Scientist: The target is 6-phosphofructokinase 2 from Bartonella: MEKVLTVTFNPTVDAASEAEVVRPTHKIRTFDESFHPGGGGINVARVVHRLGGDVKALYASGGIMGNVLNHLLEDRGIQCIKIAISGNTRVNNVIHERASGMEYRFIAEGPIMKETEWKAVIDATKNSNGTGLL

The starting nanobody, numbered sequentially, is: EVQLVESGGGLVQAGGSLRLSCAASGSISSILVMGWYRQAPGKQRVVVASINDDGVEMYSNSVKGRFTISRDNAKNTVYLQMNSLKPEDTAVYYCWLEDSLYEQYWGQGTQVTVSS

The predicted pose of the binder on its target:
Amino acid sequence: MEKVLTVTFNPTVDAASEAEVVRPTHKIRTFDESFHPGGGGINVARVVHRLGGDVKALYASGGIMGNVLNHLLEDRGIQCIKIAISGNTRVNNVIHERASGMEYRFIAEGPIMKETEWKAVIDATKNSNGTGLL
Amino acid sequence: EVQLVESGGGLVQAGGSLRLSCAASGSISSILVMGWYRQAPGKQRVVVASINDDGVEMYSNSVKGRFTISRDNAKNTVYLQMNSLKPEDTAVYYCWLEDSLYEQYWGQGTQVTVSS
Repeated sequence: MEKVLTVTFNPTVDAASEAEVVRPTHKIRTFDESFHPGGGGINVARVVHRLGGDVKALYASGGIMGNVLNHLLEDRGIQCIKIAISGNTRVNNVIHERASGMEYRFIAEGPIMKETEWKAVIDATKNSNGTGLL
Repeated sequence: EVQLVESGGGLVQAGGSLRLSCAASGSISSILVMGWYRQAPGKQRVVVASINDDGVEMYSNSVKGRFTISRDNAKNTVYLQMNSLKPEDTAVYYCWLEDSLYEQYWGQGTQVTVSS
């Protein structure tokens, strides 16, 4: 079995919900809210894990939303290597409009990482050595 | 309902090349990531390559440098260019994707056979 390590520098908590109609300047009621761990490498880790593969997700996160992200991955049984950063992990929002079948995606830029934090991610990647890296 | 249509598999001798394609059709939300996995007889499934909506590519170590993934946004199609094929690349290759609703879809697979 091939071991996979995924690396995500700027992960996200993705909040997804639905609305019947999205109208500017109005209060928009949403339903069927769900939360997902996201980011390029984390997306791959979820798929590898579901396929029964041996995967670890390495990511940089911080703050209260960083703790939420870790919980979301742990609930899915995904092995994690968390690199703490001083900034807060971003939240992205996706609203699916039922009436039109269209979506609205609100993508946050995320925290600025210090050089020491970037280096910590790189060092952790070198020490972990998976067979597939992002 | 999403349909994934794979093509491009076949029999090829070692050192040869194949190009797989996978087109996604139907009522589909935005695609977060597309990719390929493979399964050889009696083996577990392994991810081969993926590409996300920003164009970031991932490869397993066994194919890095030999395989190239790409996508055509206009056609909702992902490609896998397989060069320098080896007998150990013999497997059924499956396309997969995850949409913005976090639903995952798989194709029916296409056989790739590499003779020595």

Colleague: All structures and binding outcomes here are computed, not measured.

Scientist: Does Y59A make the binder stick better?

Colleague: No, predicted binding stays roughly where it is. Y59, in CDR2, only grazes the target's G132 and L133, and alanine still brushes L133, so the ring seems to contribute little. The starting design stays.

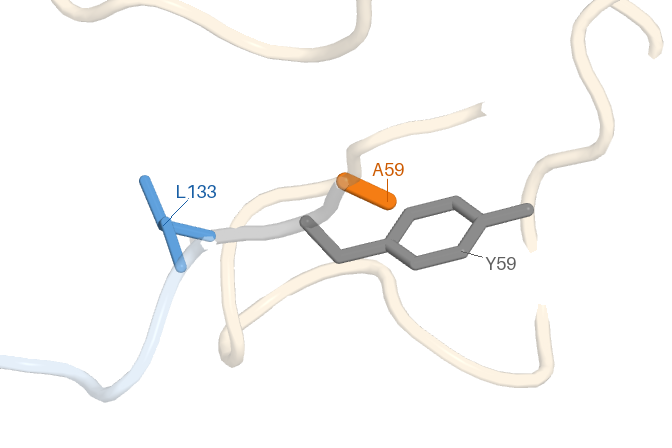
Y59A beside the target's L133, with the old side chain gray, the new one orange and target residues blue. In every panel, a dashed line is a polar contact in that particular model; a bond that most other predictions lack is treated as absent in the text.

Scientist: Is Q104M expected to keep, gain or lose binding?

Colleague: It is likely to gain. In CDR3, glutamine hydrogen-bonds to the target's R50 and rests against it. Methionine gives up that bond but packs against V47, R50 and L51, and a flexible nonpolar chain probably suits this greasy helix face better. Q104M is carried forward.

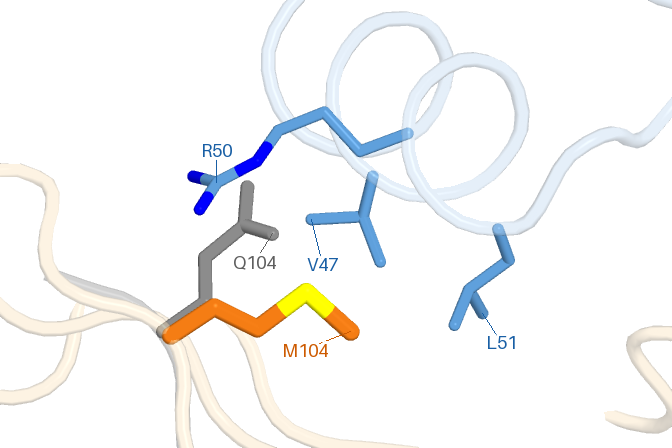
Q104M with the target's V47, R50 and L51.

Scientist: Is W96L bad news for binding?

Colleague: No, good news: predicted binding rises. Both side chains at this CDR3 position lie against the target's V47, so that contact doesn't explain the gain, though the binder's V33 picks up packing against the target's N43 and V47. W96L joins Q104M in the best design so far.

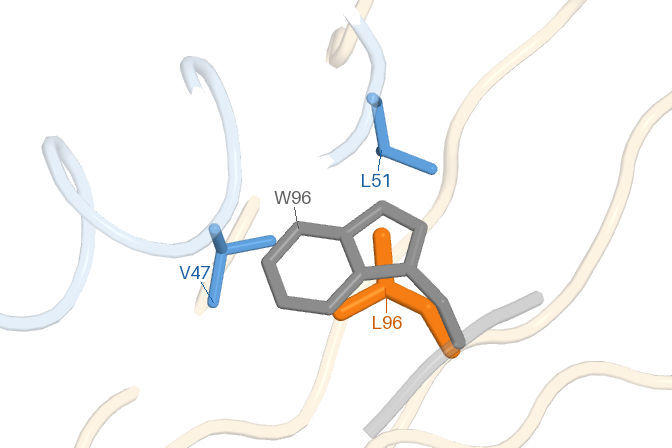
W96L with the target's V47 and L51.

Scientist: Should I expect Y102R to boost binding?

Colleague: No, expect a decline. This CDR3 tyrosine hydrogen-bonds to the target's D14, packs against H36 and R46, and makes a backbone hydrogen bond with R50. Arginine forms a salt bridge with D14 and keeps H36, but brings positive charge near R46, and the binder shifts. Here the bridge apparently doesn't repay those changes, and tyrosine stays.

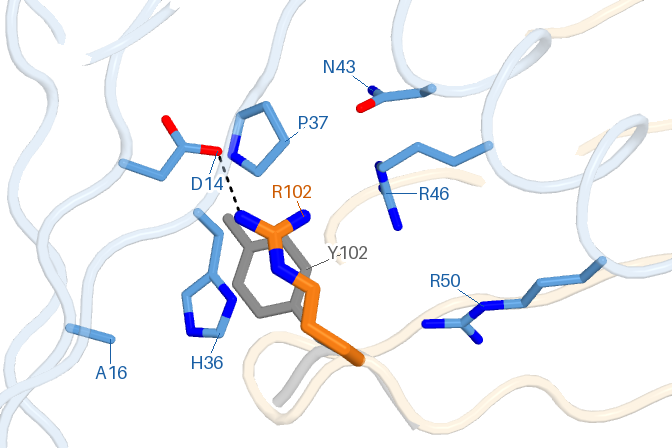
Y102R among target residues including D14, H36, R46 and R50.

Scientist: Does M58R/Y102R/E103R/M104E improve binding?

Colleague: No, predicted binding worsens. R58, in CDR2, bonds to the backbone of the target's V7, R102 again pairs with D14 near R46, and the binder's position 103 makes no lasting contact either way. E104 forms a salt bridge with the target's R50 but loses methionine's packing on V47 and L51. The binder moves, no single edit can be blamed, and the set is dropped.

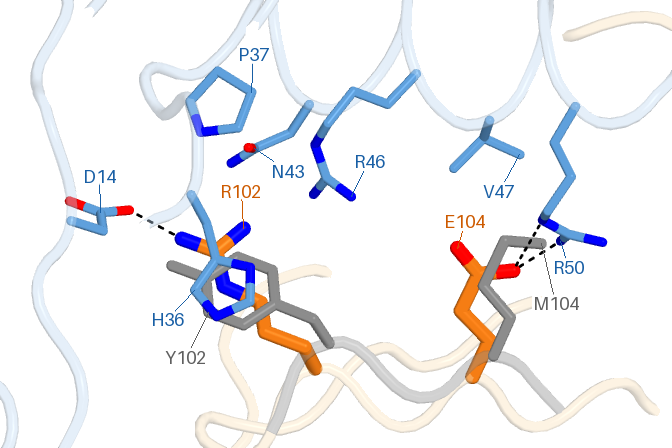
Y102R and M104E with target residues including D14, R46, V47 and R50.

Scientist: Would L32S/Y59F/L96I/S100R keep, gain or lose binding?

Colleague: It is likely to lose a great deal. S32, in CDR1, gives up leucine's light contacts, F59 remains marginal, and I96 only skims the target's V47 and L51. In CDR3, R100 replaces serine's hydrogen bond to the target's E103 with a salt bridge, but sits near the positive R105. Looser packing and repulsion may both contribute. None is kept.

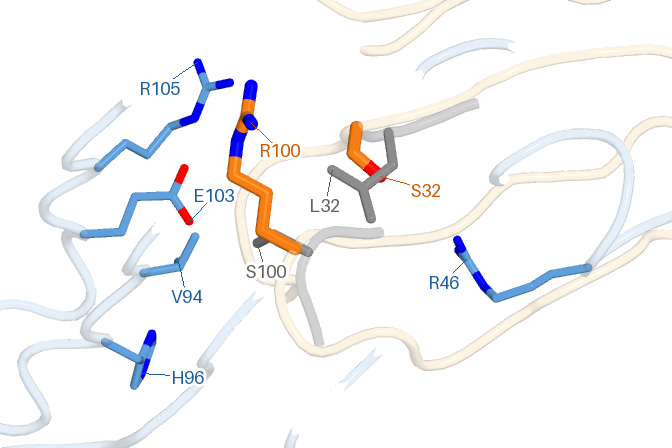
S100R and L32S with target residues including R46, E103 and R105.

Scientist: Does M58V/E98K/S100I/Y102R spell trouble?

Colleague: Yes, predicted binding suffers badly, and the variant has no reliable placement from which to read contacts. The binder's E98, in CDR3, normally forms a salt bridge with the target's R46, so lysine there could turn attraction into repulsion. Isoleucine also cannot make serine's side-chain hydrogen bond. These are only inferences, and the variant is set aside.

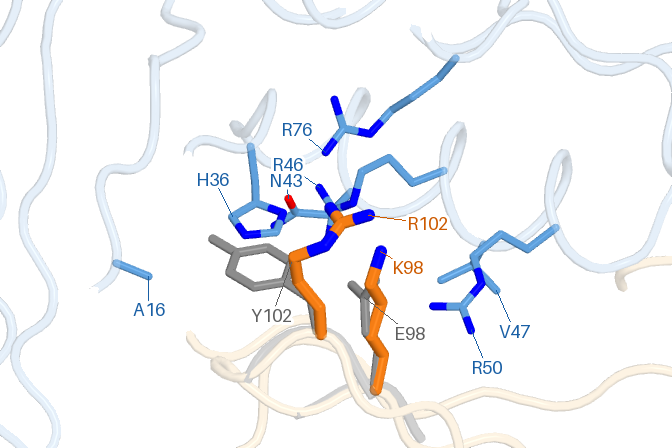
Y102R and E98K laid onto the earlier design's pose, near the target's H36, R46 and R50.

Scientist: Should I expect a boost from L32N/N52F/L96W/M104Q?

Colleague: No, expect a steep decline. N32 barely reaches the target, while F52, in CDR2, goes from asparagine's slight touch on the target's G40 to packing against N43, V44 and V47. The binder shifts, perhaps to fit that ring. W96 still meets the target's V47, but Q104 retains only R50. The causes can't be separated, and nothing carries forward.

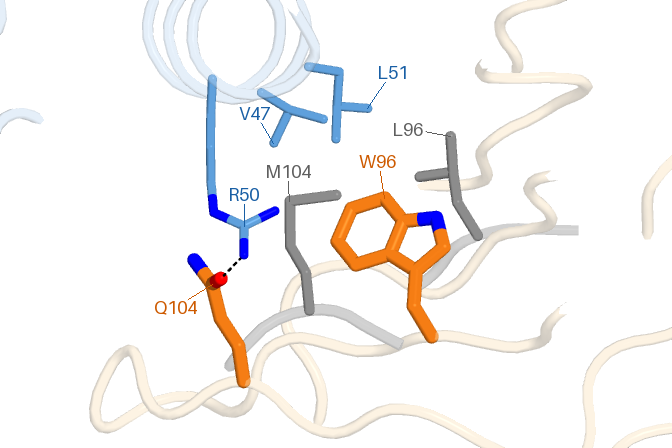
M104Q and L96W with the target's V47, R50 and L51.

Scientist: Does S29A/M58R/E98F/Y102R make the binder stick better?

Colleague: No, predicted binding is far worse. A29, in CDR1, loses a faint contact, and R58 packs against the target's V44, L133 and L134. F98 lies against R46 and V47 but cannot form glutamate's salt bridge, while R102 sits near R46 without pairing with D14. Uncompensated positive charge is a plausible cause. The set is dropped.

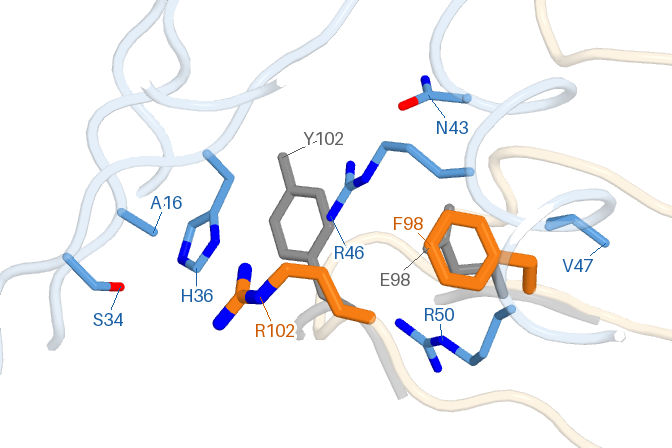
Y102R and E98F with target residues including H36, R46, V47 and R50.

Scientist: Is M58R alone expected to keep, gain or lose binding?

Colleague: It is likely to keep it. Methionine packs against the target's V44 and L134, and arginine retains V44, presumably through its long nonpolar stem. With no clear gain, methionine stays.

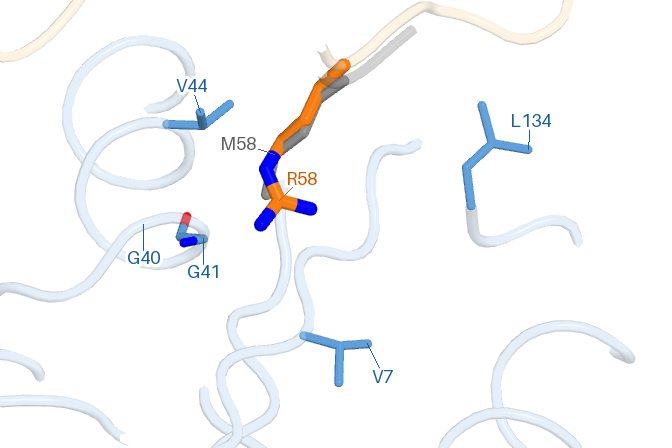
M58R with target residues including V7, V44 and L134.

Scientist: Is S100N bad news?

Colleague: Yes, predicted binding suffers. Asparagine hydrogen-bonds to the target's E103 just as serine does, so the contacts don't explain the loss. Serine stays.

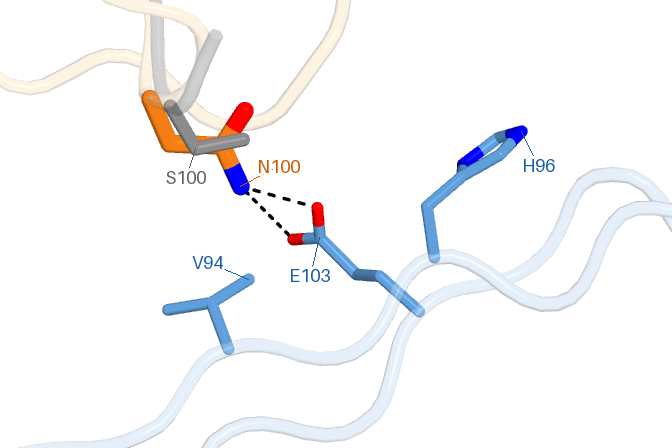
S100N with the target's V94, H96 and E103.

Scientist: Should I expect S30W/D53L/L96G/M104F to boost binding?

Colleague: No, a large decline is likely. In CDR1, W30 trades a hydrogen bond to the target's E103 for packing, and in CDR2, L53 does the same with a salt bridge to R105. G96 has no side chain to reach the target's V47, and F104 keeps V47 and R50 but loses L51. Several losses coincide, and none of these edits is kept.

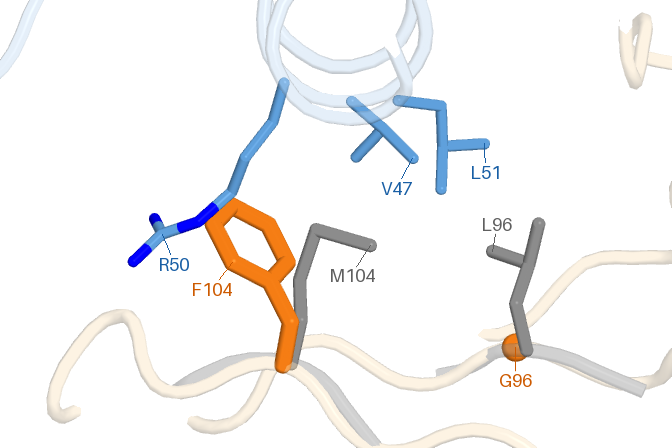
M104F and L96G with the target's V47, R50 and L51.

Scientist: Does E98D improve binding?

Colleague: No, predicted binding worsens, although aspartate keeps both the salt bridge to the target's R46 and the packing on V47. Elsewhere, the binder's framework loses contacts with the target's V48 and L51, so the shorter side chain may hold the bridge at the expense of the surrounding fit. Glutamate stays.

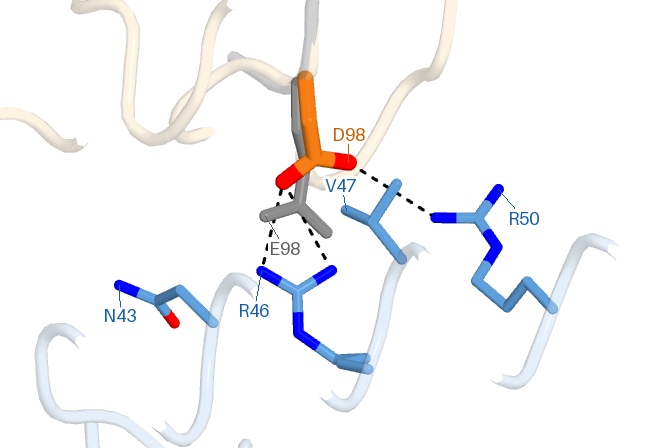
E98D with the target's N43, R46, V47 and R50.

Scientist: Would M104R keep, gain or lose binding?

Colleague: It is likely to lose. Arginine gives up methionine's packing on the target's V47 and L51 and puts positive charge near R46 and R50, and the binder shifts. Repulsion and lost nonpolar contact probably both count. Methionine stays.

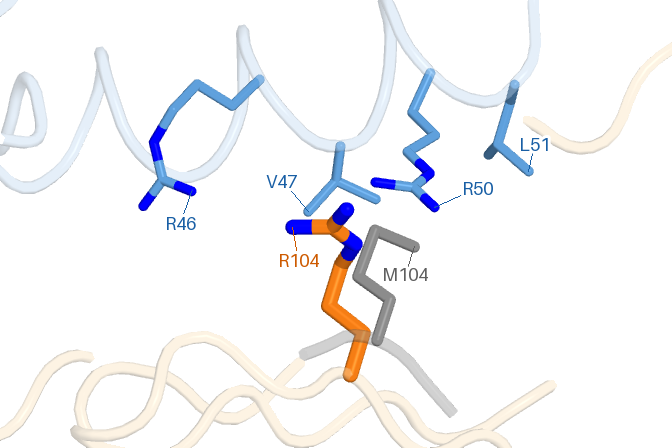
M104R with the target's R46, V47, R50 and L51.

Scientist: Is L96F bad for binding?

Colleague: No, the prediction is neutral. Phenylalanine keeps leucine's contact with the target's V47 and adds L51, without a clear benefit. The patch seems to accept more than one hydrophobic shape. Leucine stays.

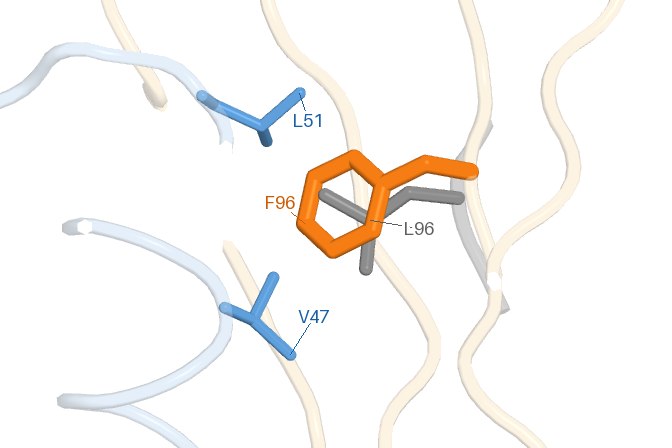
L96F with the target's V47 and L51.

Scientist: Should I expect M58R/L96W/S100Q/Y102R to boost binding?

Colleague: Yes, a boost is likely. The binder shifts, and R58 hydrogen-bonds to the backbone of the target's V7 and L134. W96 packs on the target's V47, and Q100 trades serine's hydrogen bond for packing against E103 and R105. R102, though still near R46, forms the D14 salt bridge, packs on H36, and hydrogen-bonds to N43 and the P37 backbone.

In the earlier design, M58R alone is predicted to be neutral and Y102R harmful, so the gain may depend on the combination and its new position. All four edits enter the best design so far.

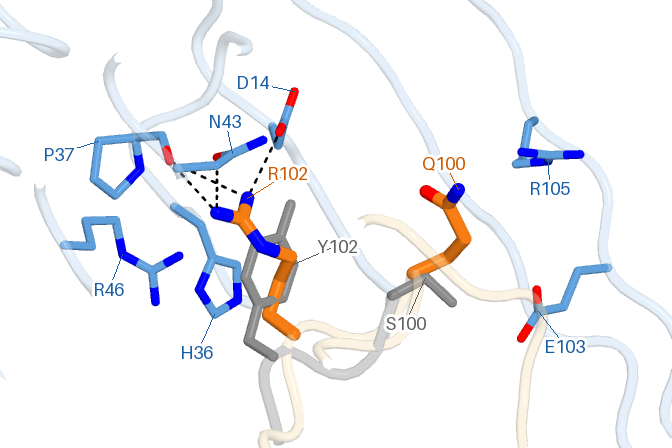
Y102R and S100Q with target residues including D14, P37, N43, E103 and R105.

Scientist: Does R102L make that design stick better?

Colleague: No, predicted binding is far worse, and no dependable pose emerges. Leucine can make neither arginine's salt bridge to the target's D14 nor its hydrogen bonds to P37 and N43, which suggests this design relies on that polar network. Arginine stays.

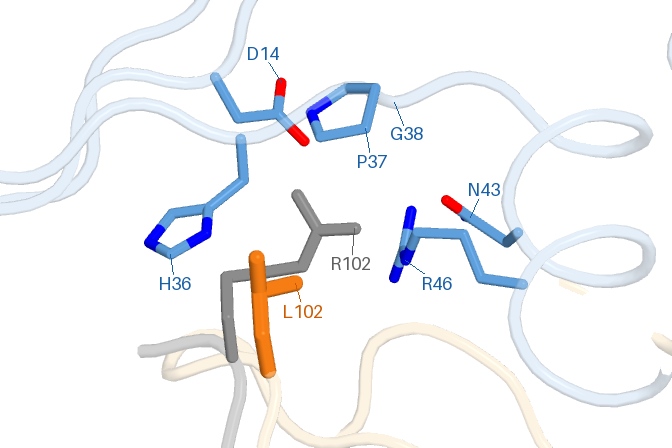
R102L with target residues including D14, H36, P37 and N43.

Scientist: Is D53S expected to keep, gain or lose binding?

Colleague: It is likely to lose heavily. Serine still hydrogen-bonds to the target's R105, but aspartate's salt bridge is gone, and the binder's R102 loses its bond to the target's N43. A neutral partner seems a poor substitute for a negative charge here. Aspartate stays.

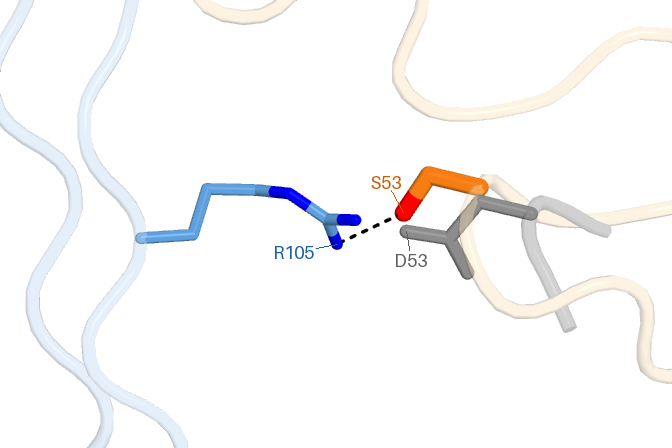
D53S with the target's R105.

Scientist: Which design is best overall?

Colleague: The one carrying M58R/S100Q/Y102R/Q104M, with tryptophan back at 96. It has a confidently modelled interface and is predicted to bind far better than the start: EVQLVESGGGLVQAGGSLRLSCAASGSISSILVMGWYRQAPGKQRVVVASINDDGVERYSNSVKGRFTISRDNAKNTVYLQMNSLKPEDTAVYYCWLEDQLREMYWGQGTQVTVSS

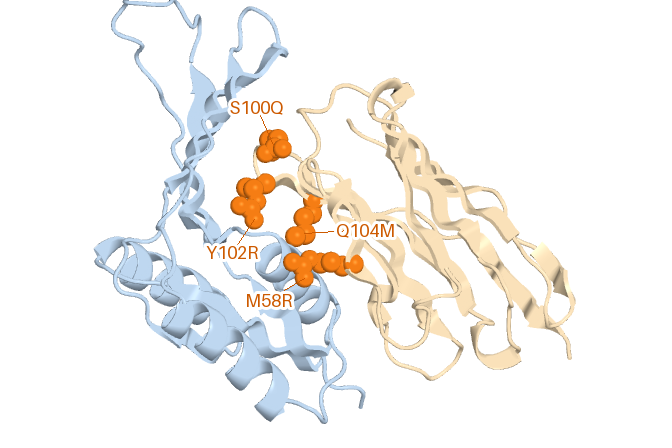
The final complex, with the target pale blue, the binder pale orange and side chains that differ from the start as orange spheres.

Scientist: What does this target want from a binder?

Colleague: The predictions favor acidic partners for two of its arginines: aspartate at binder position 53 for R105, and glutamate at 98 for R46. The target's V47 and L51 favor nonpolar cover, from leucine, phenylalanine or tryptophan at 96 and from the binder's framework. Methionine is preferred at 104, although its contacts are not prominent in the final pose.

Binder position 102 needs a polar partner for the target's D14. Arginine is favored there only in the combination with R58, W96 and Q100, where it also reaches P37 and N43, and R58 bonds to the target's backbone. The binder's S30 and L101 add contacts with the target's E103 and H96, while the ring at 59 seems dispensable.

The predictions argue against removing the charge at 53, shortening 98, or placing asparagine at 100, leucine at 102 or arginine at 104. They also caution against judging a new salt bridge without considering the like charges beside it and the packing it displaces.